The target is a bacterial cupin domain-containing protein.

Target sequence: MVVKSIQEVPAKPVEMEGAEKVRMRLLISEEDGAPNFRMRLFEVEPGGFSPYHTHNYEHEVLILEGEGEVRGEQGSRPFARGDVVFVPPNEPHQFVNKGSGVLKFICLIPIPGKEA

Starting minibinder: GYISPDMSPAEREALRERVRAQLRALQREAQAVYEEYFALHERYERLIASASSPAERARYERELKEIQRQMKYYAQYYDERRKALLARAEFEDY

The predicted pose of the binder on its target:
Amino acid sequence: MVVKSIQEVPAKPVEMEGAEKVRMRLLISEEDGAPNFRMRLFEVEPGGFSPYHTHNYEHEVLILEGEGEVRGEQGSRPFARGDVVFVPPNEPHQFVNKGSGVLKFICLIPIPGKEA
Amino acid sequence: GYISPDMSPAEREALRERVRAQLRALQREAQAVYEEYFALHERYERLIASASSPAERARYERELKEIQRQMKYYAQYYDERRKALLARAEFEDY
């Protein structure tokens, strides 16, 4: 089993453009022996946002700190600390920091393309 | 071009920097389009909520469905182009 501090996992800028003021920590992944999904922490500065995009897999999100909205084709939904967000496969979405502090959320995704 | 095993570190970084510039331009264009449609979506939600007759509400609802269809189209359009650029430079898709 693995136990580690979030502080021990480096935060890296999200290099893909379309994200603004976003850093990501890959908390638990294949490198830890996880077979099915990755656990990621996103840190978004005020005025920042994730890309508006789709994936062929779902996202399961827990808002740890801050407030904002998730934007999609059905409109925008506000969220705050303690809220959970489920994004179905193939549904466009963008997470936006609408607060004055850092937005932090955990995002779980399946490990893509494991056929070998 | 694509990243290849034969590239020097300098050639690899030059290609990645060029692709980053293309990604930035693509995302600025896409985000501008998305912001216009997010504003339209919000506006029509308000119009539907305050519609004065069933006929007026139905007309606004049809407009909102078209806005949603266009948002889906543009999301797919820009997503496909973004993924192609990411693959050229072996960037992660977050």
């Amino acid at each position: 089993m693995v136990v580690k501090s979030i502080q021990e996992v480096p935060a890296k800028p999200v290099e893909m453009e379309g994200a603004e003021k976003v850093r990501m920590r890959l908390l638990i992944s294949e490198e830890d022996g996880a077979p099915n999904f990755r656990m990621r922490l996103f840190e978004v500065e005020p005025g920042g946002f994730s890309p508006y995009h789709t994936h062929n897999y779902e996202h399961e999100v827990l808002i740890l700190e801050g407030e904002g909205e998730v934007r999609g084709e059905q409109g925008s939904r506000p969220f705050a600390r303690g809220d959970v967000v489920f994004v179905p496969p193939n549904e466009p979405h963008q997470f936006v920091n609408k607060g004055s502090g850092v937005l932090k959320f955990i995002c779980l995704i399946p490990i893509p393309g494991k056929e070998a | 071009g694509y990243i290849s095993p034969d590239m020097s570190p300098a050639e690899r970084e030059a290609l990645r920097e060029r692709v980053r510039a293309q990604l930035r331009a693509l995302q600025r264009e896409a985000q501008a389009v998305y912001e216009e449609y997010f504003a339209l979506h919000e506006r029509y939600e308000r119009l539907i909520a305050s519609a004065s007759s069933p006929a007026e509400r139905a007309r606004y609802e049809r407009e909102l469905k078209e806005i949603q269809r266009q948002m889906k189209y543009y999301a797919q359009y820009y997503d496909e182009r973004r993924k192609a650029l990411l693959a050229r430079a072996e960037f992660e898709d977050y």

All structures and outcomes here are computed predictions, and none has been measured experimentally.

## Mutant 1: R20N, H41S, D79T

In the starting design, our first template, Arg20 grazes target Glu15, His41 hydrogen-bonds to the backbone of target Glu73 and Gly75, and Asp79 touches target His53 and hydrogen-bonds to Thr54. The mutant ranks far lower, with no reliable binding mode. Lost hydrogen bonds may contribute, but the replacements cannot be judged separately.

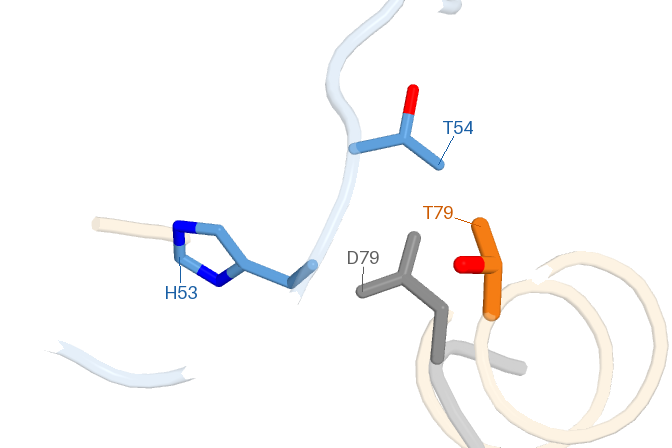
D79T beside target His53 and Thr54, with the old side chain gray, the new one orange and target residues blue. In every panel, a dashed line is a polar contact in that particular model; the text follows the consensus of the predictions, so the two can differ.

## Mutant 2: Q27R, R82Y, D93E

Binder Gln27 rests against target Glu17 and Gly18, Arg82 meets target Met16, and Asp93 brushes Met16 and His55. The ranking is essentially unchanged, and the template stays. Arg27 keeps only Gly18, Tyr82 finds no stable partner, and Glu93 remains marginal, suggesting that the lost contacts contribute little.

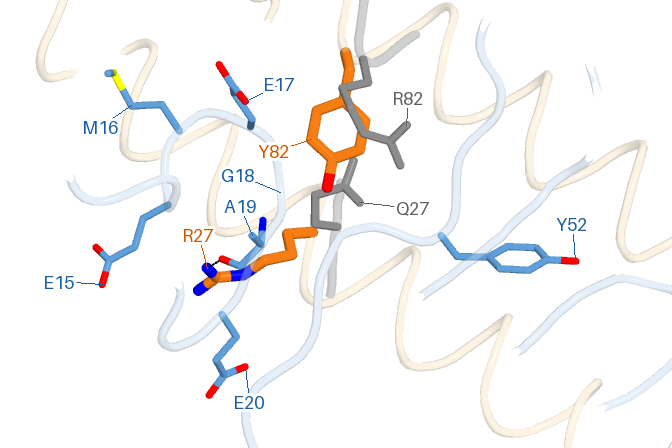
Q27R and R82Y with target residues Glu15 to Glu20 and Tyr52.

## Mutant 3: E35I

Glu35, on the binder's first helix, forms a salt bridge with Arg71 on a target strand. The modelled interface deteriorates sharply, leaving no dependable placement for the binder. Isoleucine cannot pair with a positive charge, so this single replacement points to the salt bridge as an anchor.

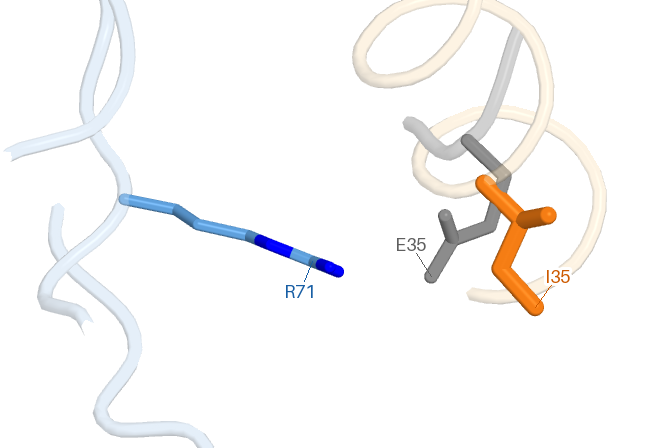
E35I beside target Arg71.

## Mutant 4: A75F

Ala75, on the binder's second helix, touches target Tyr52 and Pro92. This mutant is predicted to bind more tightly and becomes the template. Phe75 keeps both partners and also reaches His53 and Thr54. Its ring probably covers loop surface that a methyl group leaves exposed, outweighing the loss of binder His41's hydrogen bond to Glu73 and Asp79's contact with His53.

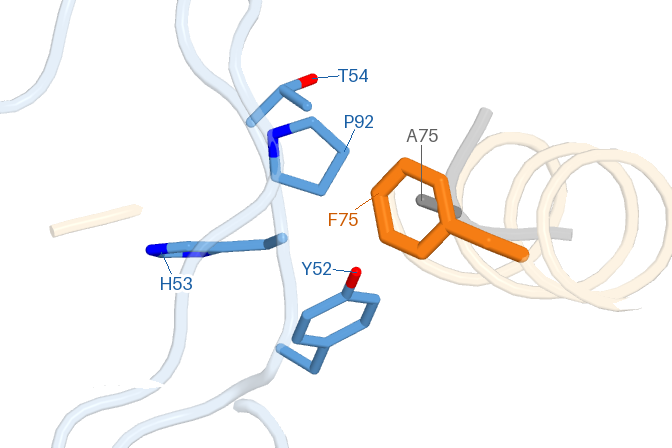
A75F among target Tyr52, His53, Thr54 and Pro92.

## Mutant 5: M71I

Binder Met71 now lies against target Tyr52. With isoleucine here, the design ranks much worse and is set aside. Ile71 has no lasting target contact, although binder Gln68 gains a hydrogen bond to Gln74. Both side chains are hydrophobic, so methionine's advantage probably lies in its long, flexible, unbranched shape.

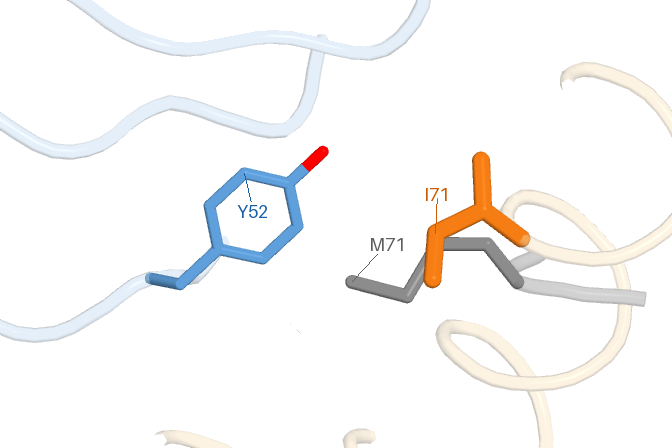
M71I beside target Tyr52.

## Mutant 6: R20K

In this template, Arg20 on the first helix contacts target Met16. The mutant ranks about level and is not adopted. Lys20 keeps the charge but loses the contact, which therefore appears dispensable.

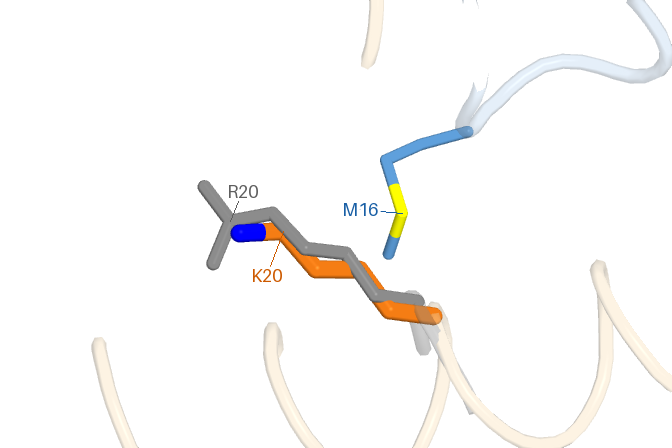
R20K near target Met16.

## Mutant 7: E35D, Q68R, Y94I

Binder Glu35 pairs with target Arg71, and Gln68 skims target Glu73 and Gln74. The terminal Tyr94 touches target Val14 and hydrogen-bonds through its backbone to Arg40. The modelled interface improves, and all three replacements enter the template.

Asp35 preserves the salt bridge despite being shorter, while Arg68 lies along Gln74 and hydrogen-bonds to it. Ile94 settles against target Met16 and Phe42, making backbone hydrogen bonds to His53 and His55, and binder Asp93 also bonds to His53. Either arginine's longer reach or the rearranged tail could explain the gain.

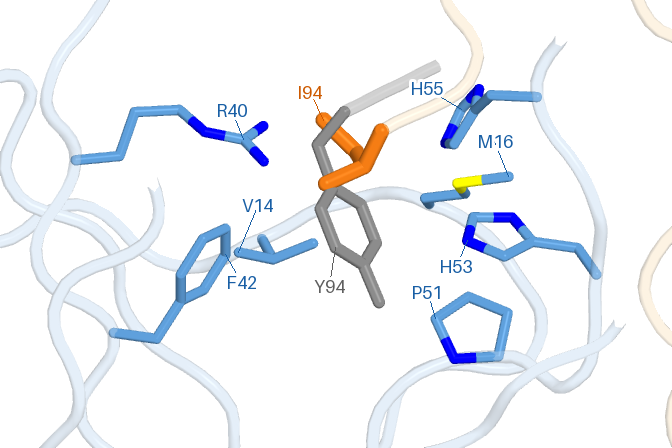
Y94I with target Val14, Met16, Arg40, Phe42, Pro51, His53 and His55.

## Mutant 8: Y37W, F38Y, R82Y

Binder Tyr37 hydrogen-bonds to the backbone of target Glu73. Phe38 nestles among target Tyr52, Arg71, Gly72 and Gly75, and Arg82 touches His53. The mutant is predicted to bind far more weakly, so the template stands.

Trp37 loses contact, but Tyr38 adds hydrogen bonds to Tyr52 and the Gly72 backbone, and Tyr82 adds one to the Glu17 backbone. These contacts do not explain so large a fall. Burying a hydroxyl at position 38 may be costly, but that replacement is not isolated.

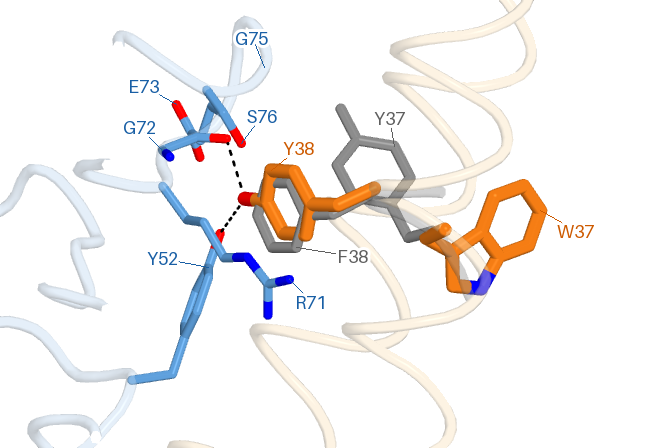
F38Y and Y37W near target Tyr52, Arg71, Gly72, Glu73, Gly75 and Ser76.

## Mutant 9: Q27A, Y37L, E42D

All three sites lie on the first helix. Gln27 contacts target Glu17 and Gly18, Tyr37 bonds to the Glu73 backbone, and Glu42 has no regular partner. The combination ranks higher and is carried forward.

Ala27 retains only Glu17, Leu37 leaves the interface, and Asp42 sits near the similarly charged target Glu69. None of this looks favorable in itself. However, the binder shifts, moving its Met71 from Tyr52 to Glu73 and its His41 away from Gln74, so the benefit may come from the overall fit.

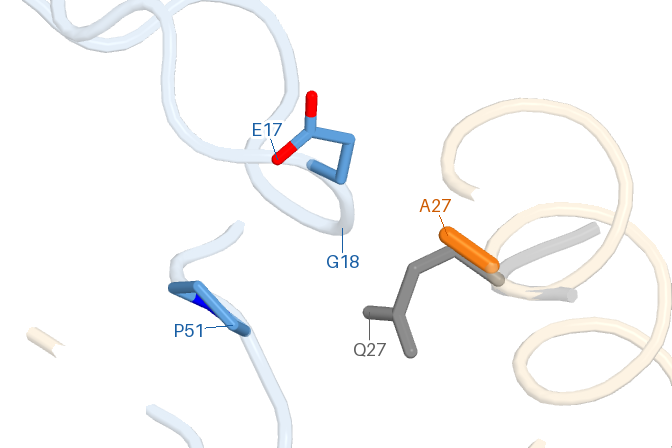
Q27A near target Glu17, Gly18 and Pro51.

## Mutant 10: Q31S, F38E, F75V

Binder Gln31 touches target Phe49 and hydrogen-bonds to Gln94, while Phe38 and Phe75 both press against target Tyr52 and nearby residues. The ranking drops steeply, and no convincing complex emerges. Removing both rings probably strips the interface of its hydrophobic center, though the shortening of residue 31 may also count.

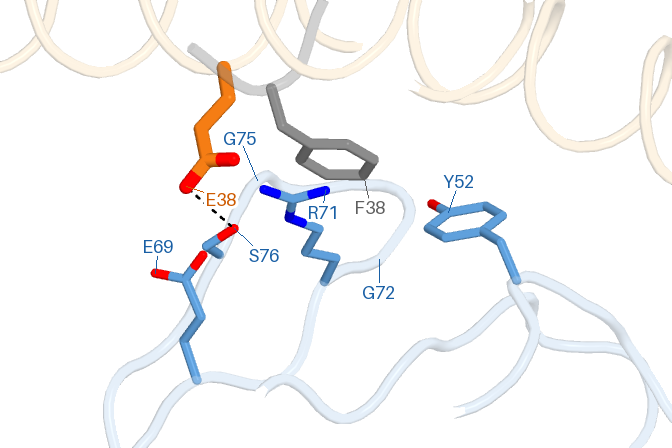
F38E with target Tyr52, Glu69, Arg71, Gly72, Gly75 and Ser76.

## Mutant 11: H41S

By now, binder His41 simply rests on target Gly75. Predicted binding holds steady, and the template keeps histidine. Ser41 makes only a glancing contact, while binder Asp42 gains a hydrogen bond to target Ser76. This tolerance hints that H41S was not the main problem in mutant 1, although the template differed.

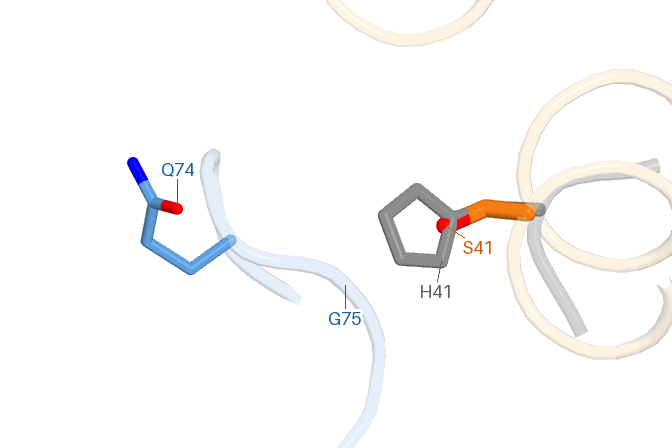
H41S beside target Gln74 and Gly75.

## Mutant 12: R20K, D35L, M71E

Binder Arg20 brushes target Glu17, Asp35 pairs with target Arg71, and Met71 lies against target Glu73. The mutant ranks far worse and has no well-defined docking position. Since R20K was tolerated earlier, suspicion falls on the other replacements: leucine cannot form the salt bridge, and Glu71 would bring one carboxylate toward another.

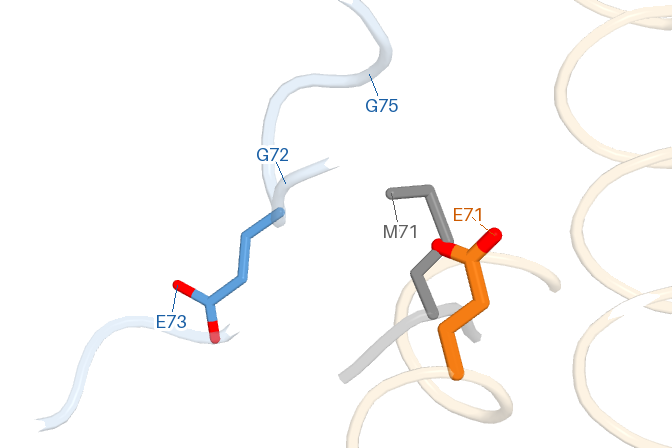
M71E near target Gly72, Glu73 and Gly75.

## Mutant 13: A10G

Ala10, early in the first helix, makes no sustained contact with the target. The ranking hardly moves, so alanine stays. Gly10 is likewise outside the interface, which probably explains the tolerance, and binder His41 regains contact with Gln74 without evident benefit.

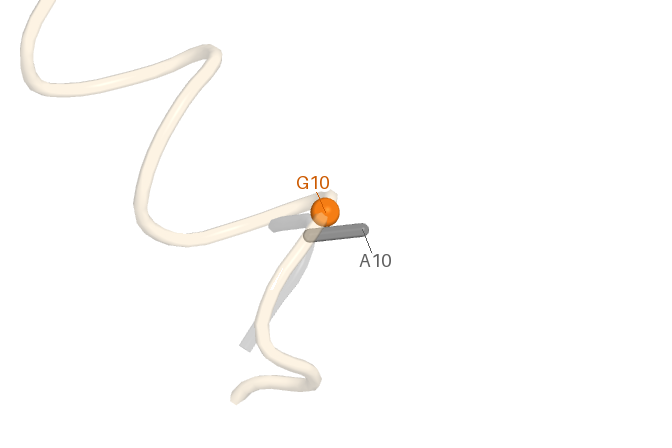
A10G, with no target residue close enough to be drawn.

## Mutant 14: M71F

Binder Met71 leans on Glu73 in a target loop. The modelled interface deteriorates, and methionine is retained. Phe71 still touches Glu73, so the contacts alone give no explanation. As with isoleucine, a stiffer side chain may adapt less well to this surface.

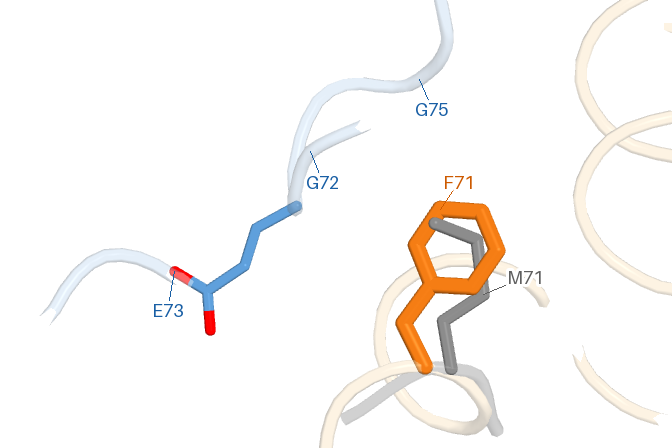
M71F near target Gly72, Glu73 and Gly75.

## Mutant 15: A27S, H41F, R68P

Binder Ala27 touches target Glu17, and His41 touches Gly75. Arg68 hydrogen-bonds to both the side chain and backbone of target Gln74, despite lying near the positive Arg77. Much weaker binding is predicted, and the template is unchanged.

Ser27 keeps its contact and Phe41 adds Gln74, but Pro68 touches Gln74 without hydrogen bonding. A salt bridge between binder Glu45 and target Arg77 also disappears. Proline is a plausible cause, since it can also distort the second helix.

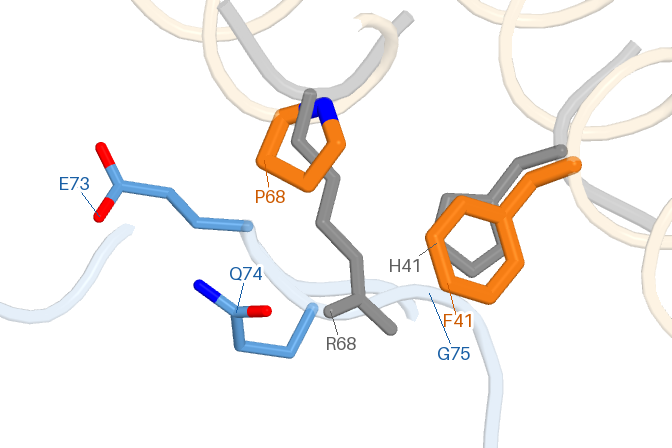
R68P and H41F beside target Glu73, Gln74 and Gly75.

## Mutant 16: A27N, D35G, H41T

Along the first helix, Ala27 meets target Glu17, Asp35 pairs with Arg71, and His41 rests on Gly75. This mutant ranks far below the template.

Asn27 moves to Gly18, while Gly35 and Thr41 scarcely reach their former partners. The binder shifts, losing the salt bridges to target Arg71 and Arg77, and new contacts with Thr54 and His55 apparently fail to compensate. The result fits the earlier losses whenever position 35 gives up its charge.

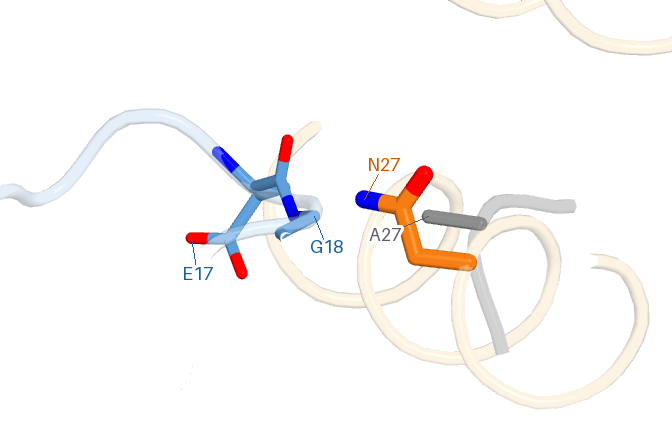
A27N near target Glu17 and Gly18.

## Mutant 17: D42E, F75A, I94Y

These replacements restore starting residues. In the template, Asp42 lies near target Glu69, Phe75 spans Tyr52, His53, Thr54 and Pro92, and Ile94 touches Met16. The mutant ranks lower and is discarded.

Glu42 has no stable contact, and Tyr94 keeps Met16 while adding a backbone hydrogen bond to His55. Ala75 gives up His53 and Thr54, and binder Glu45 loses its salt bridge. Given mutant 4, the missing ring probably accounts for part of the decline.

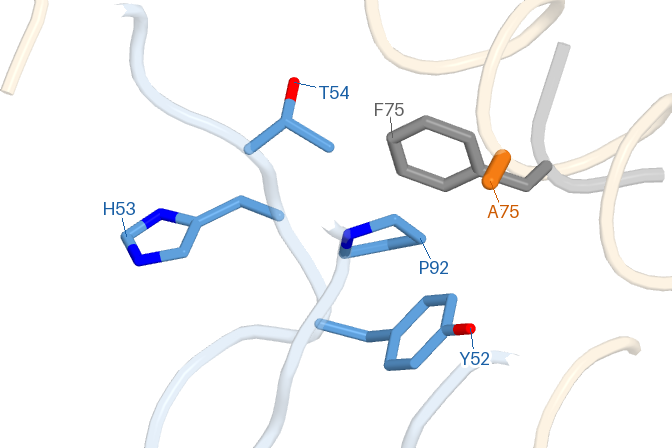
F75A among target Tyr52, His53, Thr54 and Pro92.

## The final design

The best design is mutant 9, which carries Q27A, E35D, Y37L, E42D, Q68R, A75F and Y94I. It ranks far higher than the starting design, and its interface is predicted with confidence.

Final sequence: GYISPDMSPAEREALRERVRAQLRALAREAQAVYDELFALHDRYERLIASASSPAERARYERELKEIRRQMKYYFQYYDERRKALLARAEFEDI

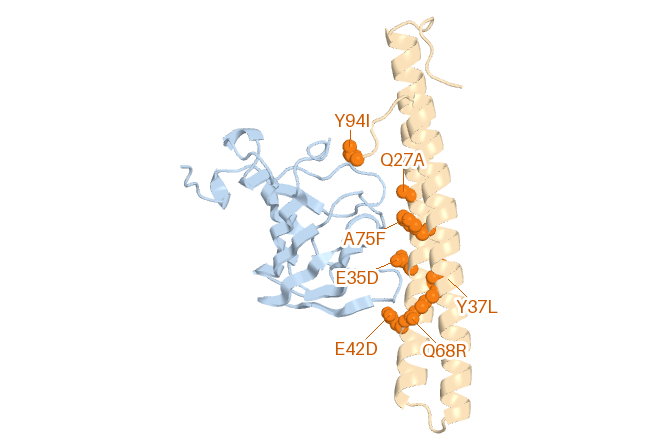
The final complex, with the target pale blue, the binder pale orange and side chains that differ from the start as orange spheres.

## What the target wants

The predictions favor an aromatic cluster around target Tyr52, formed by binder Tyr34, Phe38 and Phe75, with the most direct evidence for Phe75. Beside it, they favor aspartate or glutamate at position 35 to pair with target Arg71, and flexible methionine at binder position 71.

The final model also holds Gln31 against target Phe49 and Gln94, Glu45 against Arg77, Arg68 against Gln74, and Ile94 against Met16, although none is tested alone. Positions 10, 20 and 41 tolerate the single replacements tried, and alanine suffices at 27.

The predictions argue against an uncharged residue at 35, isoleucine or phenylalanine at 71, and a small side chain at 75. Less certainly, they disfavor polar groups at 38 and proline at 68. Extra hydrogen bonds alone do not ensure tighter predicted binding.